Substitutions in a minibinder against a Cohnella GreA/GreB domain protein

A loop proline offers its rigid, nonpolar ring to the binder, at a site that also holds aliphatic, aromatic and charged side chains. The target is a Cohnella protein containing a transcription elongation factor GreA/GreB C-terminal domain. All structures and binding effects here are computed, and none is measured.

Target sequence: MSHSSEAAFREHLLEQLAYFDKETSELLRKAYPDLAKRDAIHELITGYCDHIQAYLDGDIIGETDVCVWIGSVVTIVDETDGSEERYKIVLPHEIDADLGYISFLSPLGSRLLLARRGDRIEVDSPAGSYGVLLFETVYG

Starting 68-residue minibinder: MSELERIRRRIREVVRRILEIAPDDKLVRRFHFMVGDVGLAGVDEATARKMLREAEELLERVEREARR

The two are predicted to dock like this:
Amino acid sequence: MSHSSEAAFREHLLEQLAYFDKETSELLRKAYPDLAKRDAIHELITGYCDHIQAYLDGDIIGETDVCVWIGSVVTIVDETDGSEERYKIVLPHEIDADLGYISFLSPLGSRLLLARRGDRIEVDSPAGSYGVLLFETVYG
Amino acid sequence: MSELERIRRRIREVVRRILEIAPDDKLVRRFHFMVGDVGLAGVDEATARKMLREAEELLERVEREARR
Repeated sequence: MSHSSEAAFREHLLEQLAYFDKETSELLRKAYPDLAKRDAIHELITGYCDHIQAYLDGDIIGETDVCVWIGSVVTIVDETDGSEERYKIVLPHEIDADLGYISFLSPLGSRLLLARRGDRIEVDSPAGSYGVLLFETVYG
Repeated sequence: MSELERIRRRIREVVRRILEIAPDDKLVRRFHFMVGDVGLAGVDEATARKMLREAEELLERVEREARR
């Protein structure tokens, strides 16, 4: 990653911390009255922000393409039929089904956040769980 | 109840019905990946209305296919 790309990535992570500082209470309130969902959202956001901070502090000598961030484009393999699908993990106001932009709060997005290439991800639904393989992740 | 909450409630009802009819359909699973559970948290009304239209179109498709 070039110096300008690394600087842009770090700036995006700082913007995400600011977003969560501003928006987390509202996101949690919208999951009310289901306390289990509220707790899950809180844990997801806390864990993600802790990971951002660890990266910015230099505690993770991480590459932007090692794990899934908000802003990452992922390629998954659907274990049901072997097909490849491509998604971008985005903030809720950026979702776009036609472009494959899914919220980090969606069933798939939340399971993909911070996952690493090669991870097997299970996504729950009322009809049962599905498995997908994270084949590739690239920031941007 | 706000208009946004009414839209989200309707989306959940439509998705539940779709999953009852065609739980293994690839488009149905893909749509659930995007909007199930808390996937619409933080989404504005315009986006939620777009997702509702897409959910209703999918329901019509799966109902039509189930009658074949």

Each mutant is made from, and compared with, the best design so far, called the template. Substitutions are always in the binder.

Problem: Thr47, in binder helix 3, has no steady contact with the target. Would p.Thr47Val be considered an affinity-maturing change?

Solution: Yes, it is predicted to mature affinity, and the mutant becomes the template. Val47 grazes target Ile95. Replacing a hydroxyl with a methyl probably suits that nonpolar neighbour, though the contact is light.

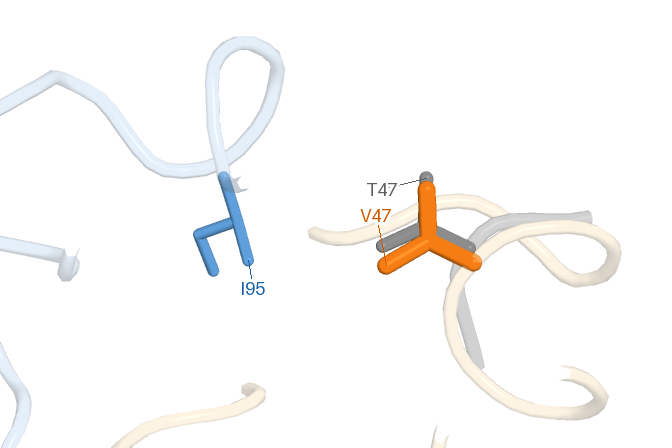
The p.Thr47Val substitution beside target Ile95, with the old side chain gray, the new one orange and the target blue. In every panel, a dashed line is a polar contact in that particular model; some don't hold up in repeat predictions, and the text doesn't count them.

Problem: Binder Leu19 rests on target Pro126, while binder Lys26 and Arg29 form salt bridges with target Asp81 and Asp78. Gly42, in a binder loop, skims target Leu27, Lys30, Pro92 and His93. How does p.Leu19Asn/p.Lys26Tyr/p.Arg29Asn/p.Gly42Tyr affect the bound state?

Solution: The modelled bound state is greatly destabilised, so the template stays. The mutant cannot be placed reliably on the target. Lost charge pairs or a crowded loop could be responsible, but no substitution is isolated.

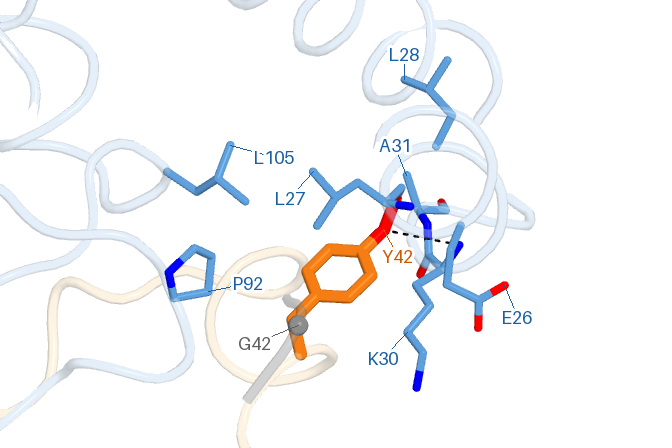
The p.Gly42Tyr substitution among target Leu27, Lys30, Pro92 and Leu105.

Problem: Phe33, in binder helix 2, lies against target Leu108, Val123 and Tyr130, and its backbone hydrogen-bonds with target Ser106 and Leu108. Binder loop residue Ala41 brushes target Leu27, Lys30, Pro92 and Leu105. Does p.Phe33Leu/p.Ala41Ile enhance affinity over the template?

Solution: No, predicted affinity is diminished, and the pair is dropped. Binder Ile41 meets target Leu27, Ala31 and Leu105, but Leu33 retains only Val123 and the Leu108 hydrogen bond. That loss may outweigh the added loop packing.

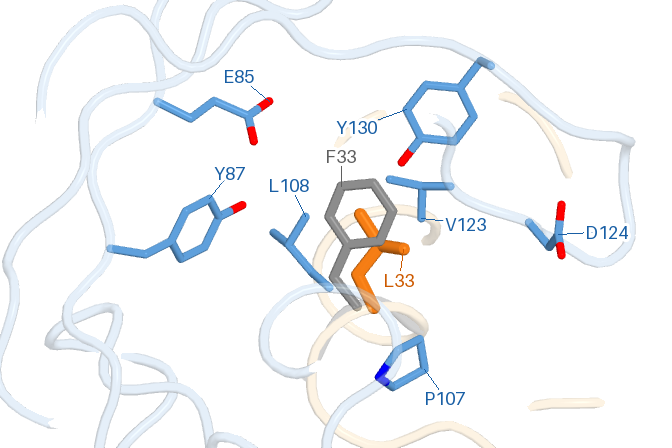
The p.Phe33Leu substitution with target Leu108, Val123 and Tyr130.

Problem: Would p.Phe33Leu alone, replacing the ring that touches target Leu108, Val123 and Tyr130, mature affinity?

Solution: No, it erodes computed affinity and is not kept. Leu33 packs only against target Leu108, and both backbone hydrogen bonds disappear. In this template, the smaller side chain seems to fill the hydrophobic patch less well.

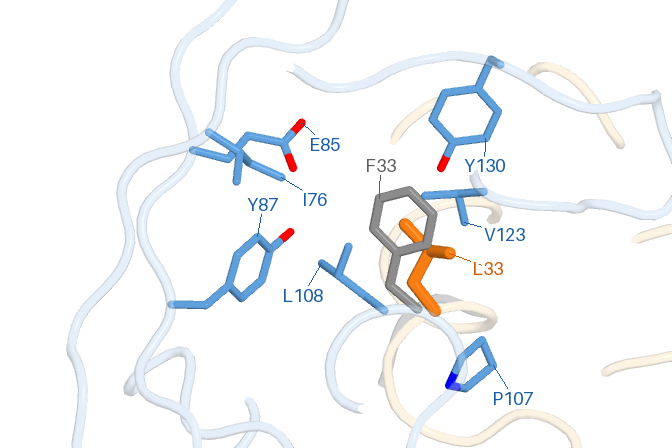
The p.Phe33Leu substitution near target Ile76, Leu108, Val123 and Tyr130.

Problem: Arg12, in binder helix 1, touches target Tyr32, and binder Phe33 occupies its hydrophobic patch. In the binder loop, Val38 contacts target Ala31, Lys37 and Ile41, while Gly42 lies near target Pro92. What does p.Arg12Leu/p.Phe33Leu/p.Val38Trp/p.Gly42Trp do to the bound state?

Solution: It is predicted to be destabilised, and the template stands. Leu12 leaves the target, Leu33 loses target Leu108, and Trp38 loses target Ile41, although Trp42 presses against target Leu27, Lys30, Pro92 and Leu105. The binder shifts, perhaps to accommodate two bulky indoles, but p.Phe33Leu is already costly alone.

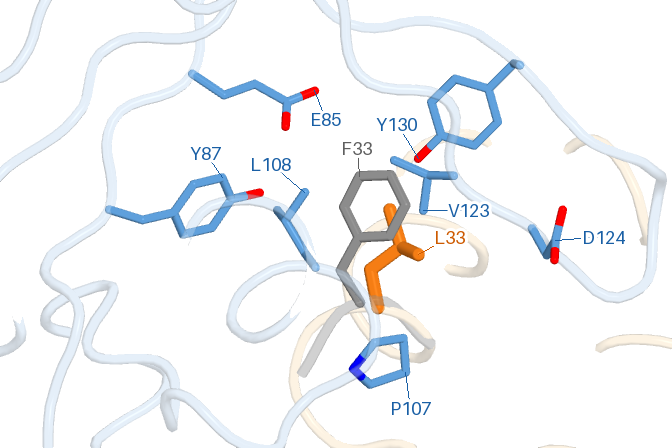
The p.Phe33Leu substitution amid target Pro107, Leu108, Val123 and Tyr130.

Problem: Leu19, in binder helix 1, contacts target Pro126. Arg30, in binder helix 2, lies against target Glu85 and hydrogen-bonds to target Tyr87. Does the p.Leu19Lys/p.Arg30Gln mutant show enhanced affinity?

Solution: No, its expected affinity is diminished, and it is set aside. Lys19 still reaches target Pro126, but Gln30 hardly meets Glu85 or Tyr87. The shorter, neutral glutamine may be the cost, as may a charge beside the proline.

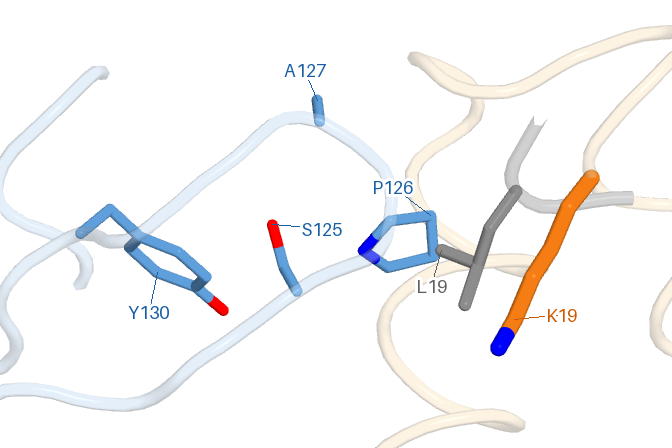
The p.Leu19Lys substitution beside target Ser125, Pro126, Ala127 and Tyr130.

Problem: Binder Val38 sits against target Ala31, Lys37 and Ile41, while binder Ala41 only skims the surface around target Leu105. Would p.Val38Lys/p.Ala41Ile count as affinity-maturing?

Solution: Yes, predicted affinity matures, and both substitutions enter the template. Lys38 packs against target Lys37, Ile41 and Leu105, and binder Ile41 against target Ala31, Lys37 and Leu105. Lysine's long hydrocarbon stem and the larger isoleucine probably cover this surface more fully, though their contributions cannot be separated.

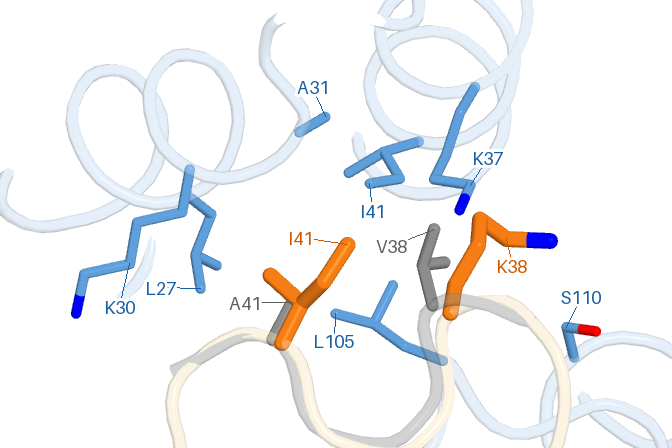
The p.Val38Lys/p.Ala41Ile pair with target Ala31, Lys37, Ile41 and Leu105.

Problem: Binder Phe33 now touches target Val132 as well as Leu108, Val123 and Tyr130. How would you characterise the impact of p.Phe33Leu on this bound state?

Solution: The computed bound state is strongly destabilised, so phenylalanine stays. Leu33 holds target Leu108 and Tyr130 but loses both valines and the Ser106 hydrogen bond. Here leucine apparently cannot span what the ring covers.

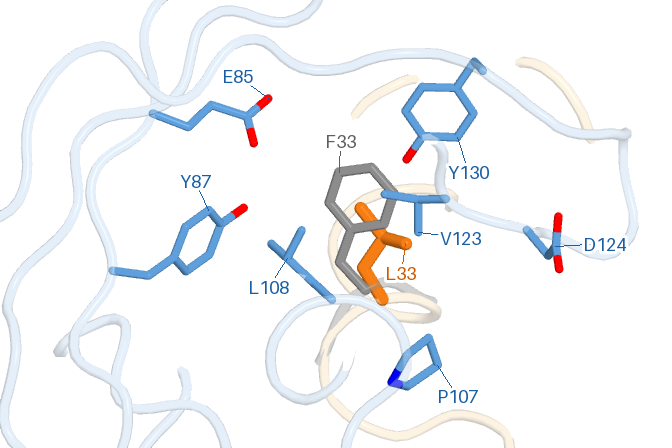
The p.Phe33Leu substitution facing target Tyr87, Leu108, Val123 and Tyr130.

Problem: Met34, in binder helix 2, nestles among target Tyr87, Ala97 and Ile102. Does p.Met34Trp enhance affinity over the template?

Solution: No, predicted affinity is sharply diminished, and methionine stays. Trp34 touches the same target residues, so its contacts alone do not explain the drop. A rigid indole may fit poorly where a flexible chain can adapt.

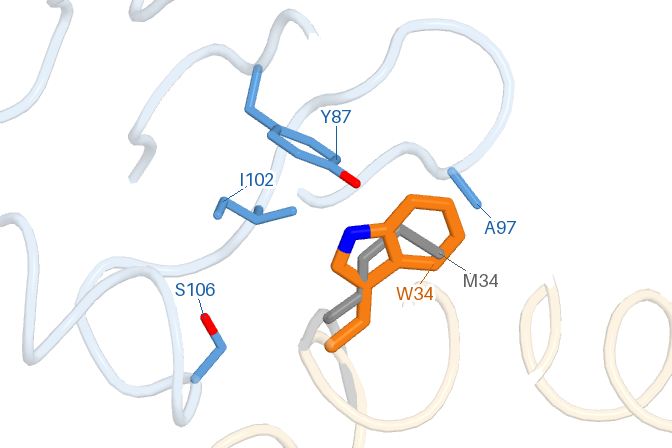
The p.Met34Trp substitution among target Tyr87, Ala97, Ile102 and Ser106.

Problem: Arg9, in binder helix 1, has no lasting target contact, and Glu54, in binder helix 3, lies near the like charge of target Asp98. Would p.Arg9Ala/p.Glu54Tyr mature affinity?

Solution: No, it severely erodes modelled affinity, and the template is unchanged. Ala9 stays clear of the target, while Tyr54 removes the charge clash and meets target Ala97. These contacts do not account for the decline, and Arg9 might matter indirectly.

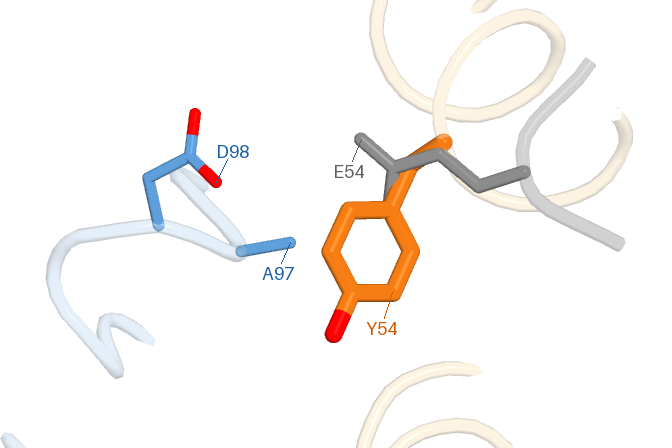
The p.Glu54Tyr substitution beside target Ala97 and Asp98.

Problem: Binder Arg8 grazes target Lys30. His32, in binder helix 2, touches target Pro107 and Ser125 and hydrogen-bonds to the backbone of target Asp124. Binder Phe33 fills the patch around target Leu108, and binder Glu54 faces target Asp98. How does p.Arg8Lys/p.His32Leu/p.Phe33Leu/p.Glu54Tyr affect the bound state?

Solution: The predicted bound state is stabilised, and all four join the template. Lys8 makes no steady contact, Leu32 moves onto target Pro126 and Ala127, Leu33 engages target Leu108, Val123 and Tyr130, and Tyr54 covers target Ala97 and Asp98. Since p.Phe33Leu alone fares badly, context matters. The adjacent leucines may settle well together, but no single substitution can take the credit.

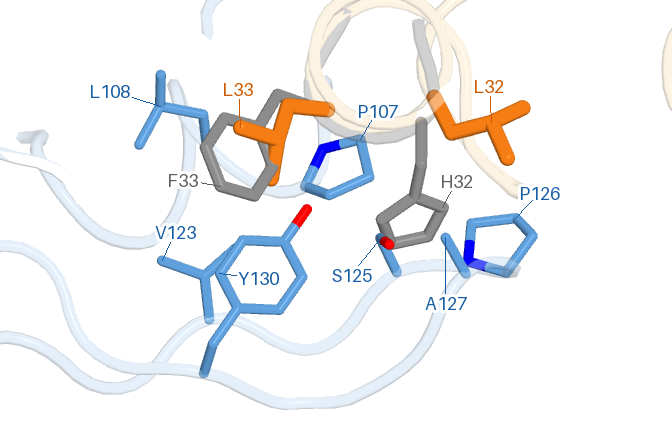
The p.His32Leu/p.Phe33Leu pair with target Leu108, Val123, Pro126, Ala127 and Tyr130.

Problem: Binder Leu27, in helix 2, makes no persistent target contact. Does the p.Leu27Glu mutant show enhanced affinity?

Solution: No, computed affinity is comparable, and the template stays. Glu27 does not engage the target either, which probably explains why the new charge matters little.

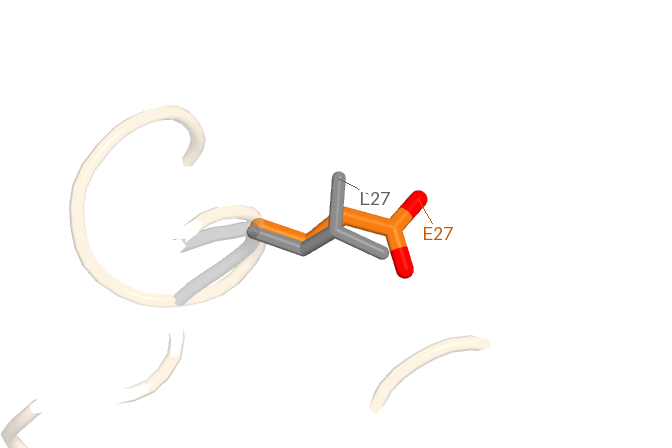
The p.Leu27Glu substitution, with no target residue near enough to draw.

Problem: Binder Arg30 leans on target Tyr87, and binder Leu32 on target Pro126 and Ala127. Is p.Arg30Trp/p.Leu32Trp an affinity-maturing change?

Solution: No, it is expected to erode affinity and is not adopted. Trp30 reaches target Tyr87, Gly100 and Ile102, and Trp32 spreads over target Pro107, Asp124, Ser125 and Pro126. However, binder Leu19, Val43 and Met51 lose target Ala127, Pro92 and Ala97, respectively, suggesting that the added bulk disturbs packing elsewhere.

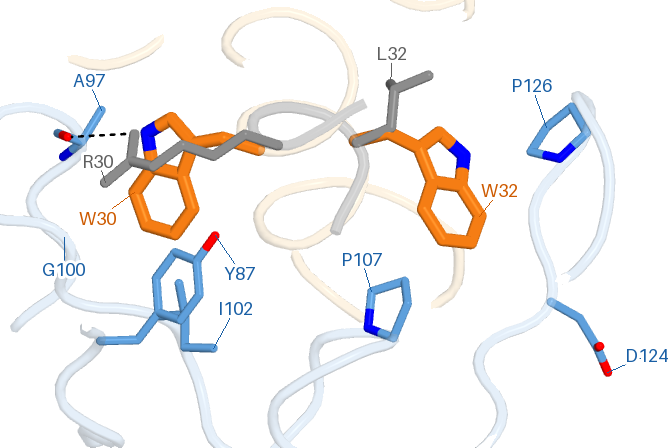
The p.Arg30Trp/p.Leu32Trp pair with target Tyr87, Ile102, Pro107 and Pro126.

Problem: Binder Lys26 pairs with target Asp81 and hydrogen-bonds to target Ser83. Binder Met34 contacts target Ala97 and Ile102, while binder Gly42 brushes target Pro92 and binder Val43 rests on it. What is the impact of p.Lys26Tyr/p.Met34Glu/p.Gly42Phe/p.Val43Leu on the bound state?

Solution: It is predicted to be heavily destabilised, leaving the template in place. No dependable arrangement of the complex emerges. Removing a salt bridge and putting a carboxylate against nonpolar residues are plausible causes, as is a bulkier loop.

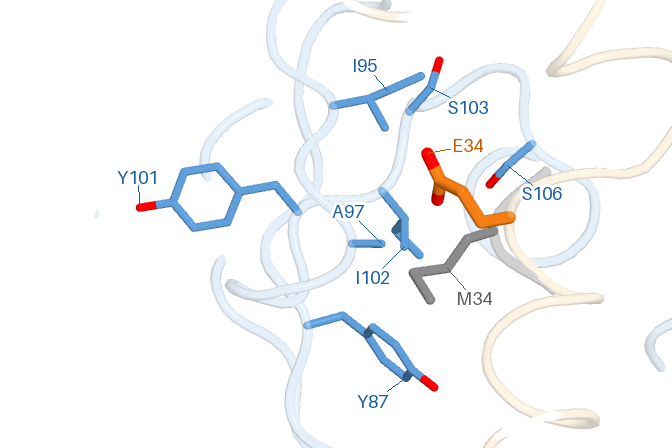
The p.Met34Glu substitution near target Tyr87, Ile95, Ala97 and Ile102.

Problem: Binder Leu19 lies against target Pro126 and Ala127. Does p.Leu19Met enhance affinity over the template?

Solution: No, modelled affinity is comparable, and leucine stays. Met19 loses target Ala127 but keeps Pro126, suggesting that either nonpolar chain covers the proline adequately.

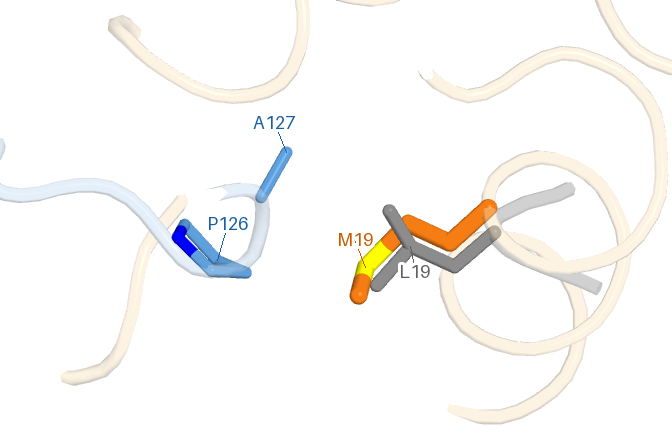
The p.Leu19Met substitution beside target Pro126 and Ala127.

Problem: Binder Met34 touches target Ala97 and Ile102, and binder Gly36 skims target Pro107 and Pro126. Binder Ile41 meets target Leu27, Lys37 and Leu105, and binder Tyr54 covers target Ala97 and Asp98. Would p.Met34Glu/p.Gly36Leu/p.Ile41Glu/p.Tyr54Arg mature affinity?

Solution: No, predicted affinity erodes steeply, and the mutant is discarded. Its placement is too uncertain to assign contacts. Burying glutamates at hydrophobic sites is probably costly, though losing the loop glycine or the tyrosine could also contribute.

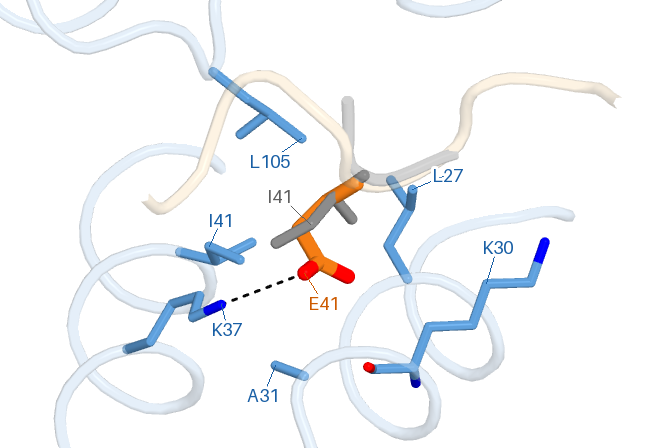
The p.Ile41Glu substitution among target Leu27, Ala31, Lys37 and Leu105.

The best design overall carries p.Arg8Lys/p.His32Leu/p.Phe33Leu/p.Val38Lys/p.Ala41Ile/p.Thr47Val/p.Glu54Tyr. It is predicted to bind far better than the starting design, through a confidently modelled interface.

Final sequence: MSELERIKRRIREVVRRILEIAPDDKLVRRFLLMVGDKGLIGVDEAVARKMLRYAEELLERVEREARR

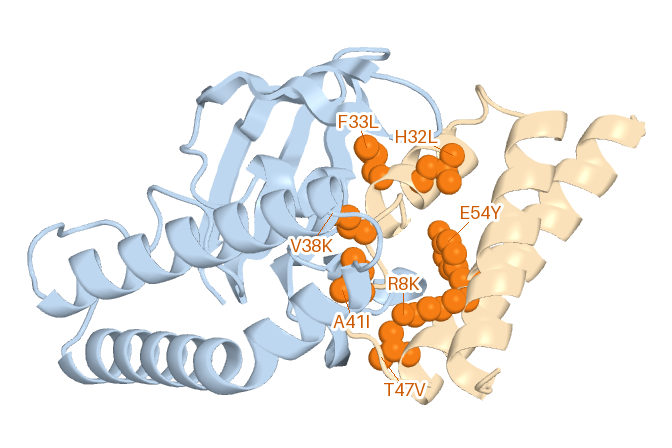
The whole final complex, with the target pale blue, the binder pale orange and side chains that differ from the start as orange spheres.

The predictions favor medium-sized nonpolar side chains along binder helix 2: Leu32 on target Pro126 and Ala127, Leu33 on target Leu108, Val123 and Tyr130, and Met34 on target Ala97 and Ile102. Phenylalanine is preferred at binder position 33 when nothing else changes, and leucine succeeds only alongside Lys8, Leu32 and Tyr54. Either leucine or methionine serves at binder position 19.

Around this core, they favor long aliphatic surfaces from binder Lys38 and Ile41 together over target Leu105, and binder Val47 beside target Ile95. The best design also keeps binder Lys26 and Arg29 opposite target Asp81 and Asp78, and binder Arg30 against target Tyr87, although none of these three is tested alone.

The predictions disfavor tryptophan at binder position 34. On the less direct evidence of combined substitutions, they also disfavor glutamate at binder positions 34 and 41, large rings at 30, 32, 38 and 42, and removal of the positive charges that face the target's aspartates.